User: A phenylalanine on a helix of my target, 6-carboxy-5,6,7,8-tetrahydropterin synthase, meets both a strand and a helix of an 84-residue minibinder. What surrounds it?

Target: MEKGRGSYKIISFLNAFTTFRMGNHIGSRNANTFEITCYIQTTKNFVTFSELEDAVNNVVRSLTDKDLNMLPKFANKDFSVEILTEYLAVMINNELFVNGNRLVKIEVAQSPTKIFCLDFE

Starting binder: MSSKSLKELIKLAEEAGISPELAERIRKAVRKEGNEYMIAVGGYIVLLDSEGEILKIKKLELDEEEKEASKERLEEFLEKVESQ

In silico complex, binder last:
């Protein structure tokens, strides 16, 4: 990138459950709030924050109040924020690129101090 | 991207399961739009420049749901651009 290009930053919160597994024994279900931060660039002359928020939140709302361990992505696996972040990156970018936008970075916080980041630039 | 040849990046895309026909459709559509795109295809994230050349490719472990959703969005994009 020969010059700095601005990014739009969209923050969303995902309320979802995870279920701890102990072999074939189902452990307790935990309620989580993940903070999801998306850094988005566009090649259009302008884009609204509402357009970008809709793209992010269409994906986030599809997971809201669900048990993430019941998703096919996590079948027979322990929950990991890395896997959730990869899933969100793919699905959010799918909502963006058809309109000339792209996800350049995503951060998913398990807690305010524990954040996994993926960078696509 | 001066450190990698286009042929090396196409080879990586083929390892991702992108047919030469699909790769050419993608390149033409991106070039027609003249924008930079990031797309998910064949278990990879691919960054394309405005000329339809691959700038970067990153492997992700996509499940079948993700692959199908990505394929649907890609086909939607291609049909939209090709119909213009």
């Amino acid at each position: 990138m020969e010059k700095g290009r601005g990014s739009y930053k969209i923050i969303s919160f995902l309320n979802a459950f995870t279920t701890f597994r102990m072999g074939n024994h189902i452990g307790s279900r935990n309620a989580n709030t993940f903070e999801i931060t998306c850094y988005i660039q566009t090649t259009k002359n302008f884009v609204t924050f509402s357009e970008l928020e809709d793209a992010v939140n269409n994906v986030v709302r599809s997971l809201t109040d669900k048990d993430l361990n019941m998703l096919p992505k996590f079948a027979n696996k322990d929950f990991s924020v890395e896997i959730l972040t990869e899933y969100l990156a793919v699905m959010i970018n799918n909502e963006l690129f058809v309109n000339g936008n792209r996800l350049v970075k995503i951060e998913v916080a398990q807690s305010p101090t524990k954040i996994f980041c993926l960078d696509f630039e | 991207m001066s450190s990698k040849s286009l042929k090396e990046l196409i080879k990586l895309a083929e390892e991702a399961g992108i047919s030469p026909e699909l790769a050419e459709r993608i390149r033409k559509a991106v070039r027609k739009e003249g924008n930079e795109y990031m797309i998910a295809v064949g278990g990879y994230i691919v960054l394309l420049d405005s000329e339809g050349e691959i700038l970067k490719i990153k492997k992700l472990e996509l499940d079948e749901e993700e692959k199908e959703a990505s394929k649907e969005r890609l086909e939607e994009f291609l049909e939209k651009v090709e119909s213009q």

Expert: That is target Phe97, on a helix that also presents Tyr87, Asn93, Asn94 and Glu95. The binder's third helix lies along it, while its strands reach target Arg102 and Phe120. All the structures and binding effects described here are computed predictions, not laboratory measurements.

User: Would L60H+S70A help or hurt the interaction with the target?

Expert: Hurt, badly, in the prediction. In the starting binder, loop residue Leu60 rests against target Glu86, and Ser70 in the third helix hydrogen-bonds to target Asn94. Alanine cannot make that bond, but the mutant has no reliable placement, so the cause is uncertain. The start remains the working design.

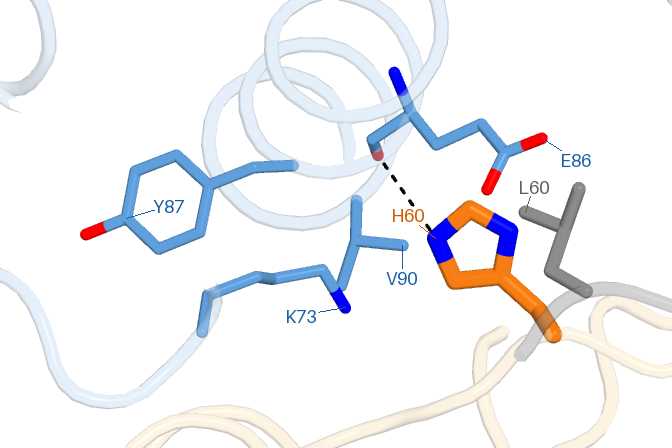
L60H near target Lys73, Glu86, Tyr87 and Val90, with the old side chain gray, the new one orange and target residues blue. These views use one predicted model apiece and draw its polar contacts as dashes; the discussion ignores those that don't recur across predictions.

User: Would you expect E66M+R73F to loosen the binder's hold?

Expert: Yes, the predicted hold loosens greatly. Both mutations remove third-helix charges: binder Glu66 pairs with target Lys73, and binder Arg73 with target Glu95. Losing these salt bridges may be why no dependable complex emerges.

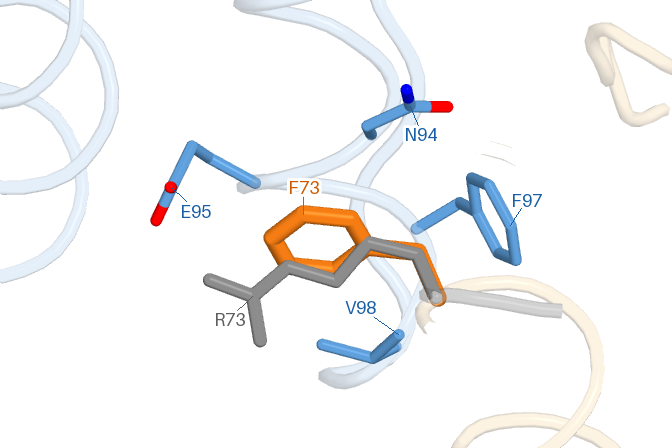
R73F with target Asn94, Glu95, Phe97 and Val98.

User: Which direction does the affinity move with E36P+E66M?

Expert: Downward, as modelled. Binder Pro36 replaces a loop salt bridge to target Arg102 with a backbone hydrogen bond. Met66 lies against target Tyr87 and Val90 but cannot pair with target Lys73. Binder Glu65 takes over that pairing, yet Glu61 and Asp63 lose their hydrogen bonds to the lysine, suggesting that Glu66 helps organize this corner.

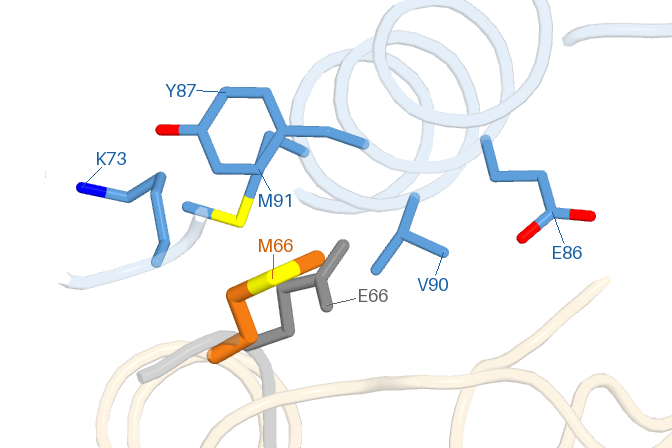
E66M with target Lys73, Glu86, Tyr87, Val90 and Met91.

User: Would Y37N+K56F+E65A help or hurt?

Expert: Hurt, by a large predicted margin. The binder gives up Tyr37's ring against target Phe97, Lys56's hydrogen bond to the backbone of target Glu121, and Glu65's to target Tyr87. With no trustworthy arrangement for this design, the blame cannot be divided.

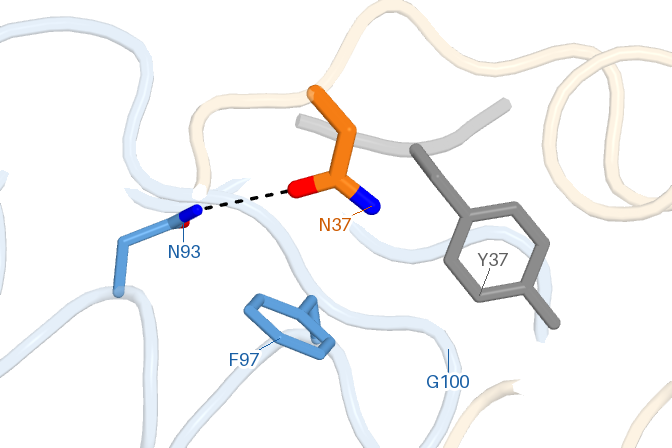
Y37N with target Asn93, Phe97 and Gly100.

User: Should I expect K56Y+E65Q to loosen the hold?

Expert: Yes, it is predicted to loosen. Tyr56, on the binder's third strand, loses the bond to target Glu121 and only grazes Glu86, while binder Gln65 finds no lasting partner. The binder also shifts, breaking the backbone hydrogen bond from its Met38 to target Asn93, which may contribute.

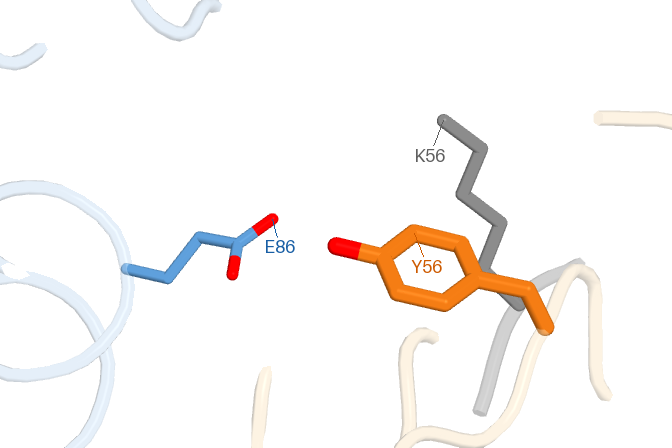
K56Y with target Glu86, the old binder laid onto the new pose.

User: Which way does the affinity go with K58F+E65D?

Expert: Upward, by prediction. Binder Lys58 has no steady partner, whereas Phe58 reaches from the third strand to target Phe120. The shorter Asp65 drops the bond to target Tyr87 and just brushes Pro72, and binder Glu36 loses its bridge to target Arg102. The new aromatic pairing plausibly outweighs these losses. Both mutations enter the working design.

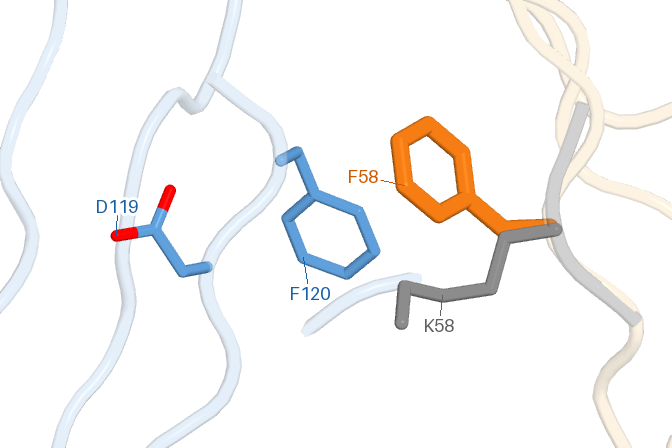
K58F with target Asp119 and Phe120.

User: Does G34K+M38Y help or hurt the interaction?

Expert: It hurts predicted binding severely. Binder Lys34, like the loop glycine, stays free of the target. Tyr38, on the first strand, keeps the backbone bond to target Asn93 and adds one to the backbone of Phe120, but binder Ile39 leaves target Phe97 and binder Leu47 leaves target Arg102. The bulky ring may pry its neighbors away.

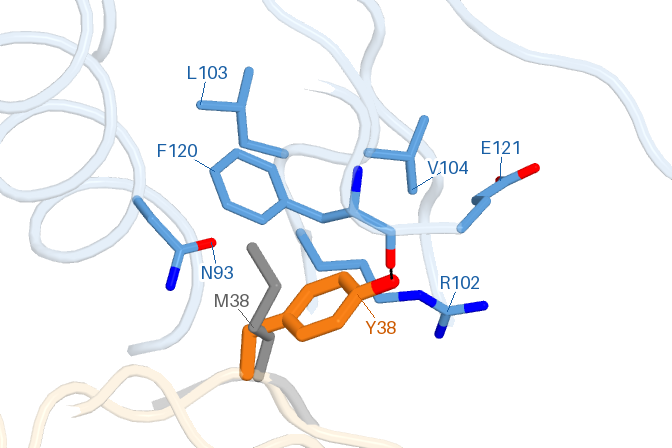
M38Y with target Asn93, Arg102, Leu103, Val104, Phe120 and Glu121.

User: Would you expect M38Q+E61D+R73K to loosen the grip?

Expert: No, the computed grip tightens. Binder Gln38 keeps methionine's backbone bond, and its amide adds hydrogen bonds to target Asn93, Arg102 and the backbone of Leu103. Binder Asp61 retains a backbone bond to target Lys73, while the binder's own new Lys73 preserves the bridge to target Glu95. Glutamine looks the likeliest contributor, though it is not tried alone. All three are carried forward.

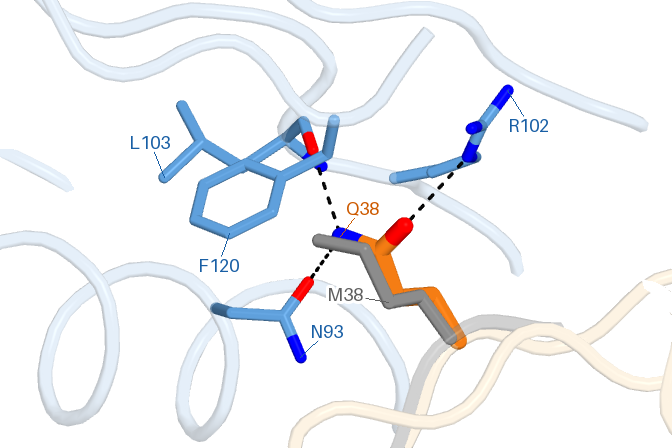
M38Q with target Asn93, Arg102, Leu103 and Phe120.

User: Where does the affinity move with E36R+S70A+L74M?

Expert: Downward, in the prediction. Binder Glu36 now pairs with target Arg5, so arginine there sets two positive charges together. Ala70 forfeits the hydrogen bond to target Asn94. Met74, in the third helix, sits more fully against target Phe97 than leucine does, apparently without compensating.

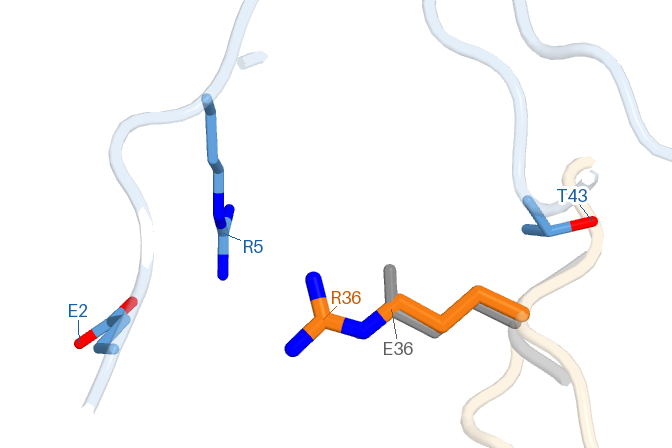
E36R with target Glu2, Arg5 and Thr43.

User: Would E8K+N35K help or hurt?

Expert: Neither, really, as modelled. Binder position 8, in the first helix, engages nothing on the target with either charge, and loop residue 35 leans on target Thr43 as asparagine or lysine. The working design stays as it is.

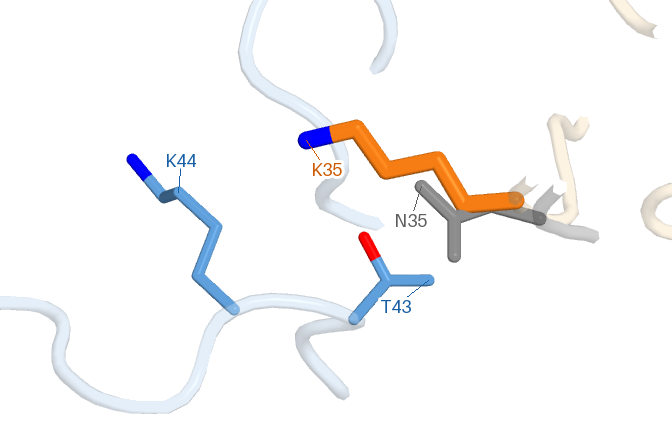
N35K with target Thr43 and Lys44.

User: Is L62V+F77W likely to loosen the hold?

Expert: No, it is predicted to tighten it. Trp77, in the binder's third helix, covers target Phe97 and Val98 as phenylalanine does, but with a broader ring. In the loop, Val62 has less contact with target Val90 than leucine, and binder Asp61 comes near the like-charged target Glu86. The larger ring may supply the gain, though the pair is not separated. Both join the working design.

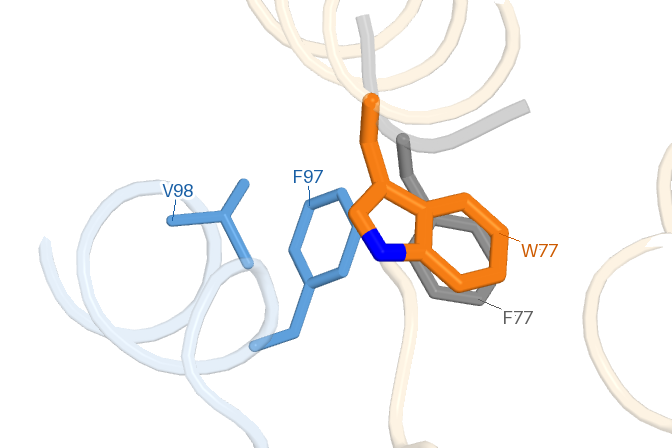
F77W with target Phe97 and Val98.

User: Which direction does M1S+N35T+E53N take the affinity?

Expert: Nowhere; the predicted affinity stays about level. Binder loop positions 1 and 53 have no lasting target contact before or after, and Thr35 rests on target Thr43 much as asparagine does. None is kept.

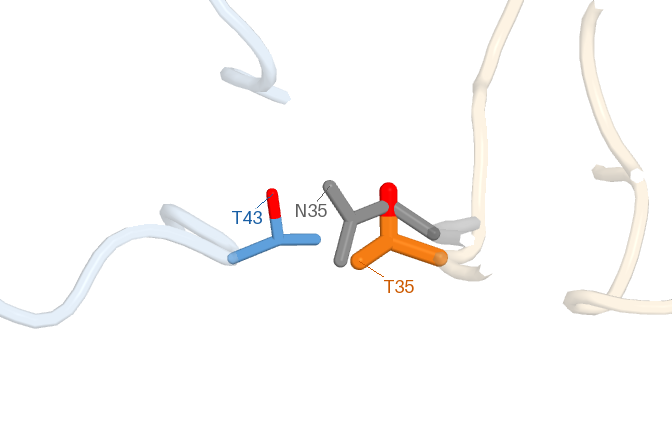
N35T with target Thr43.

User: Would Q38N+F58H help or hurt the interaction?

Expert: Hurt, according to the prediction. Binder Asn38 keeps the bonds involving backbone atoms but, one carbon shorter, loses the side-chain bonds to target Asn93 and Arg102. His58 still meets target Phe120, with a smaller, more polar ring. Lost reach, poorer packing or both could be responsible.

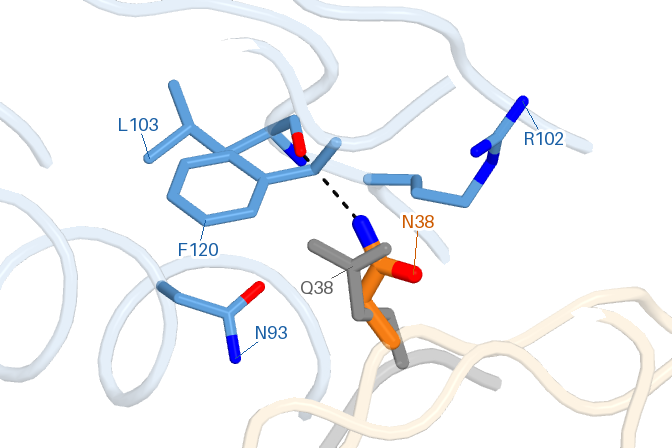
Q38N with target Asn93, Arg102, Leu103 and Phe120.

User: Would you expect R27I+N35T to loosen the hold?

Expert: No, the expected hold is essentially unchanged. Binder position 27, in the second helix, has no steady target partner, and Thr35 keeps touching target Thr43. Binder Asp61 no longer sits close to target Glu86, with no evident benefit. Neither mutation is adopted.

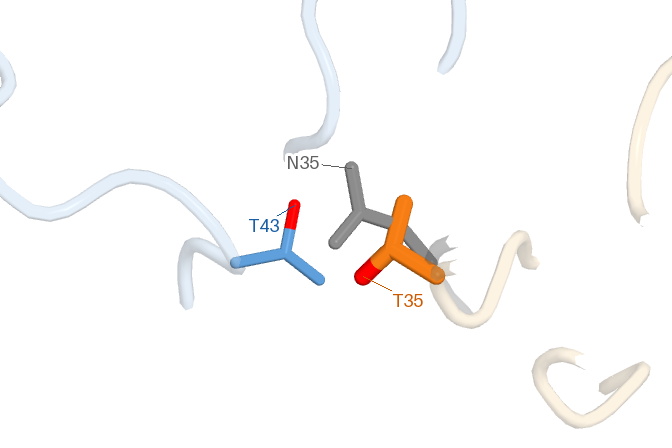
N35T beside target Thr43.

User: How does the affinity move with V46I+D65E?

Expert: It stays put, as computed. Ile46, on the binder's second strand, engages the target no more than valine does. Glu65 reaches target Pro72 better than aspartate, but that seems to count for little, and the working design stands.

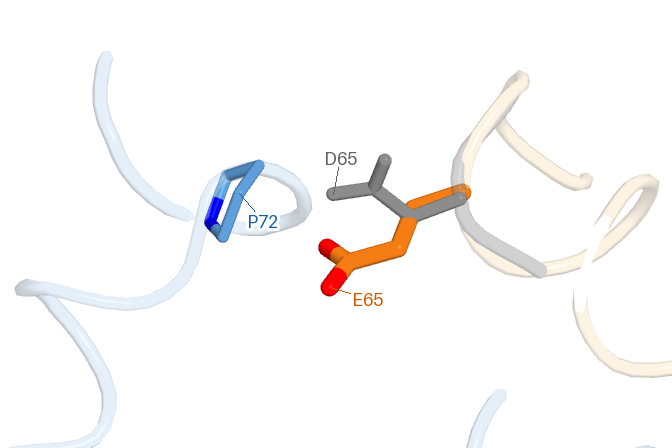
D65E with target Pro72.

User: Does Y37G+L60V+D65R help or hurt?

Expert: It hurts the modelled interaction. Binder Gly37 loses tyrosine's light touch on target Phe97 and Gly100, Val60 only skims target Glu86 and Val90, and Arg65 leaves target Pro72. Thinner packing is a plausible cause, and glycine may also unsettle the strand carrying binder Gln38.

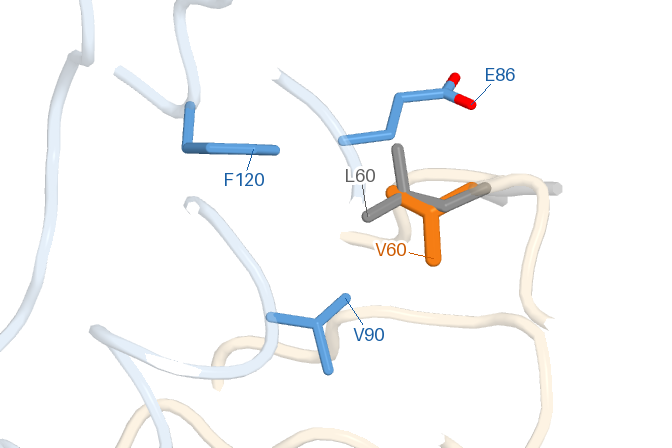
L60V with target Glu86, Val90 and Phe120.

User: Should K7E+V30I+D65E loosen the binder's grip?

Expert: No, the predicted grip is about the same. Binder positions 7 and 30, in the first and second helices, make no sustained target contact. Glu65 again settles against target Pro72 without a clear gain, so these are left behind.

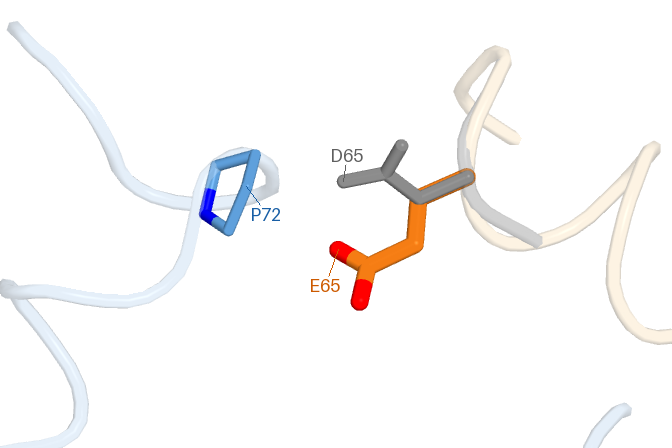
D65E beside target Pro72.

User: Which direction does the affinity move with I18F+N35T?

Expert: Nowhere much, by prediction. Binder loop position 18 stays out of the interface. Thr35 adds a hydrogen bond to target Thr43 here, but it seems to bring little, perhaps because water serves those groups as well. The working design is unchanged.

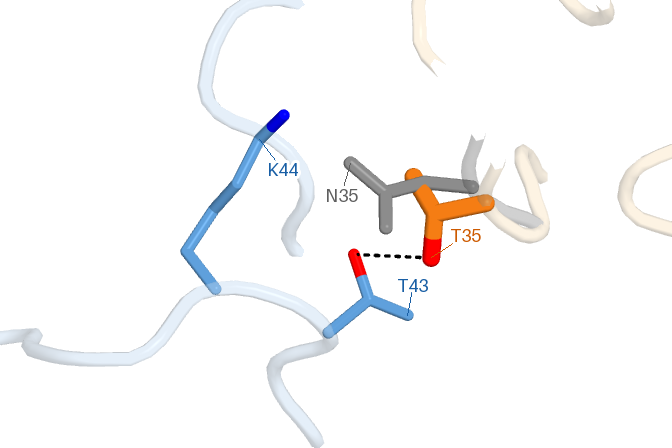
N35T with target Thr43 and Lys44.

User: Which design is best overall?

Expert: The one carrying M38Q+K58F+E61D+L62V+E65D+R73K+F77W. It is predicted to bind far better than the start, with a confidently modelled interface.

Its sequence: MSSKSLKELIKLAEEAGISPELAERIRKAVRKEGNEYQIAVGGYIVLLDSEGEILKIFKLDVDEDEKEASKEKLEEWLEKVESQ

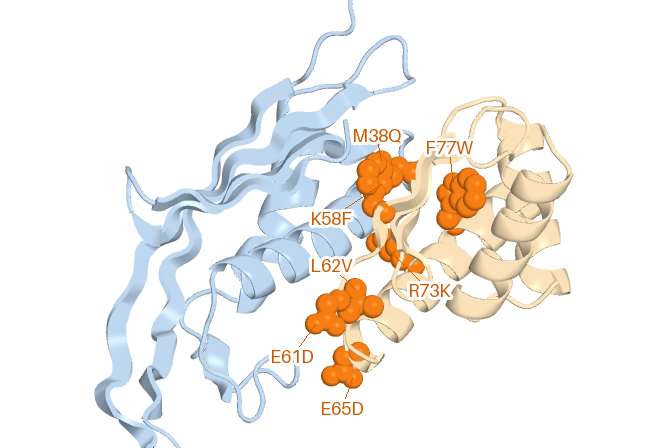
The whole final complex, with the target pale blue, the binder pale orange and side chains that differ from the start as orange spheres.

User: What does this target want from a binder?

Expert: The predictions favor polar bonding flanked by aromatic packing, though mutations come in groups, so individual roles are inferred. At binder position 38 they favor glutamine, long enough to hydrogen-bond with target Asn93, Arg102 and Leu103 without tyrosine's bulk. They favor phenylalanine at 58 against target Phe120, and tryptophan at 77 over target Phe97 and Val98, with binder Ile39 and Leu74 also meeting Phe97.

Along the binder's third helix, the favored designs keep Glu66 for target Lys73, Ser70 for target Asn94, and a positive side chain at 73 for target Glu95. They also keep binder Leu60 against target Glu86. Binder position 35 tolerates several polar residues, and 65 takes either acid.

The predictions argue against tyrosine or asparagine at binder position 38, an aromatic at 56, arginine at 36 near target Arg5, removing the ring at 37, and stripping the third helix of its salt bridges or its serine hydroxyl.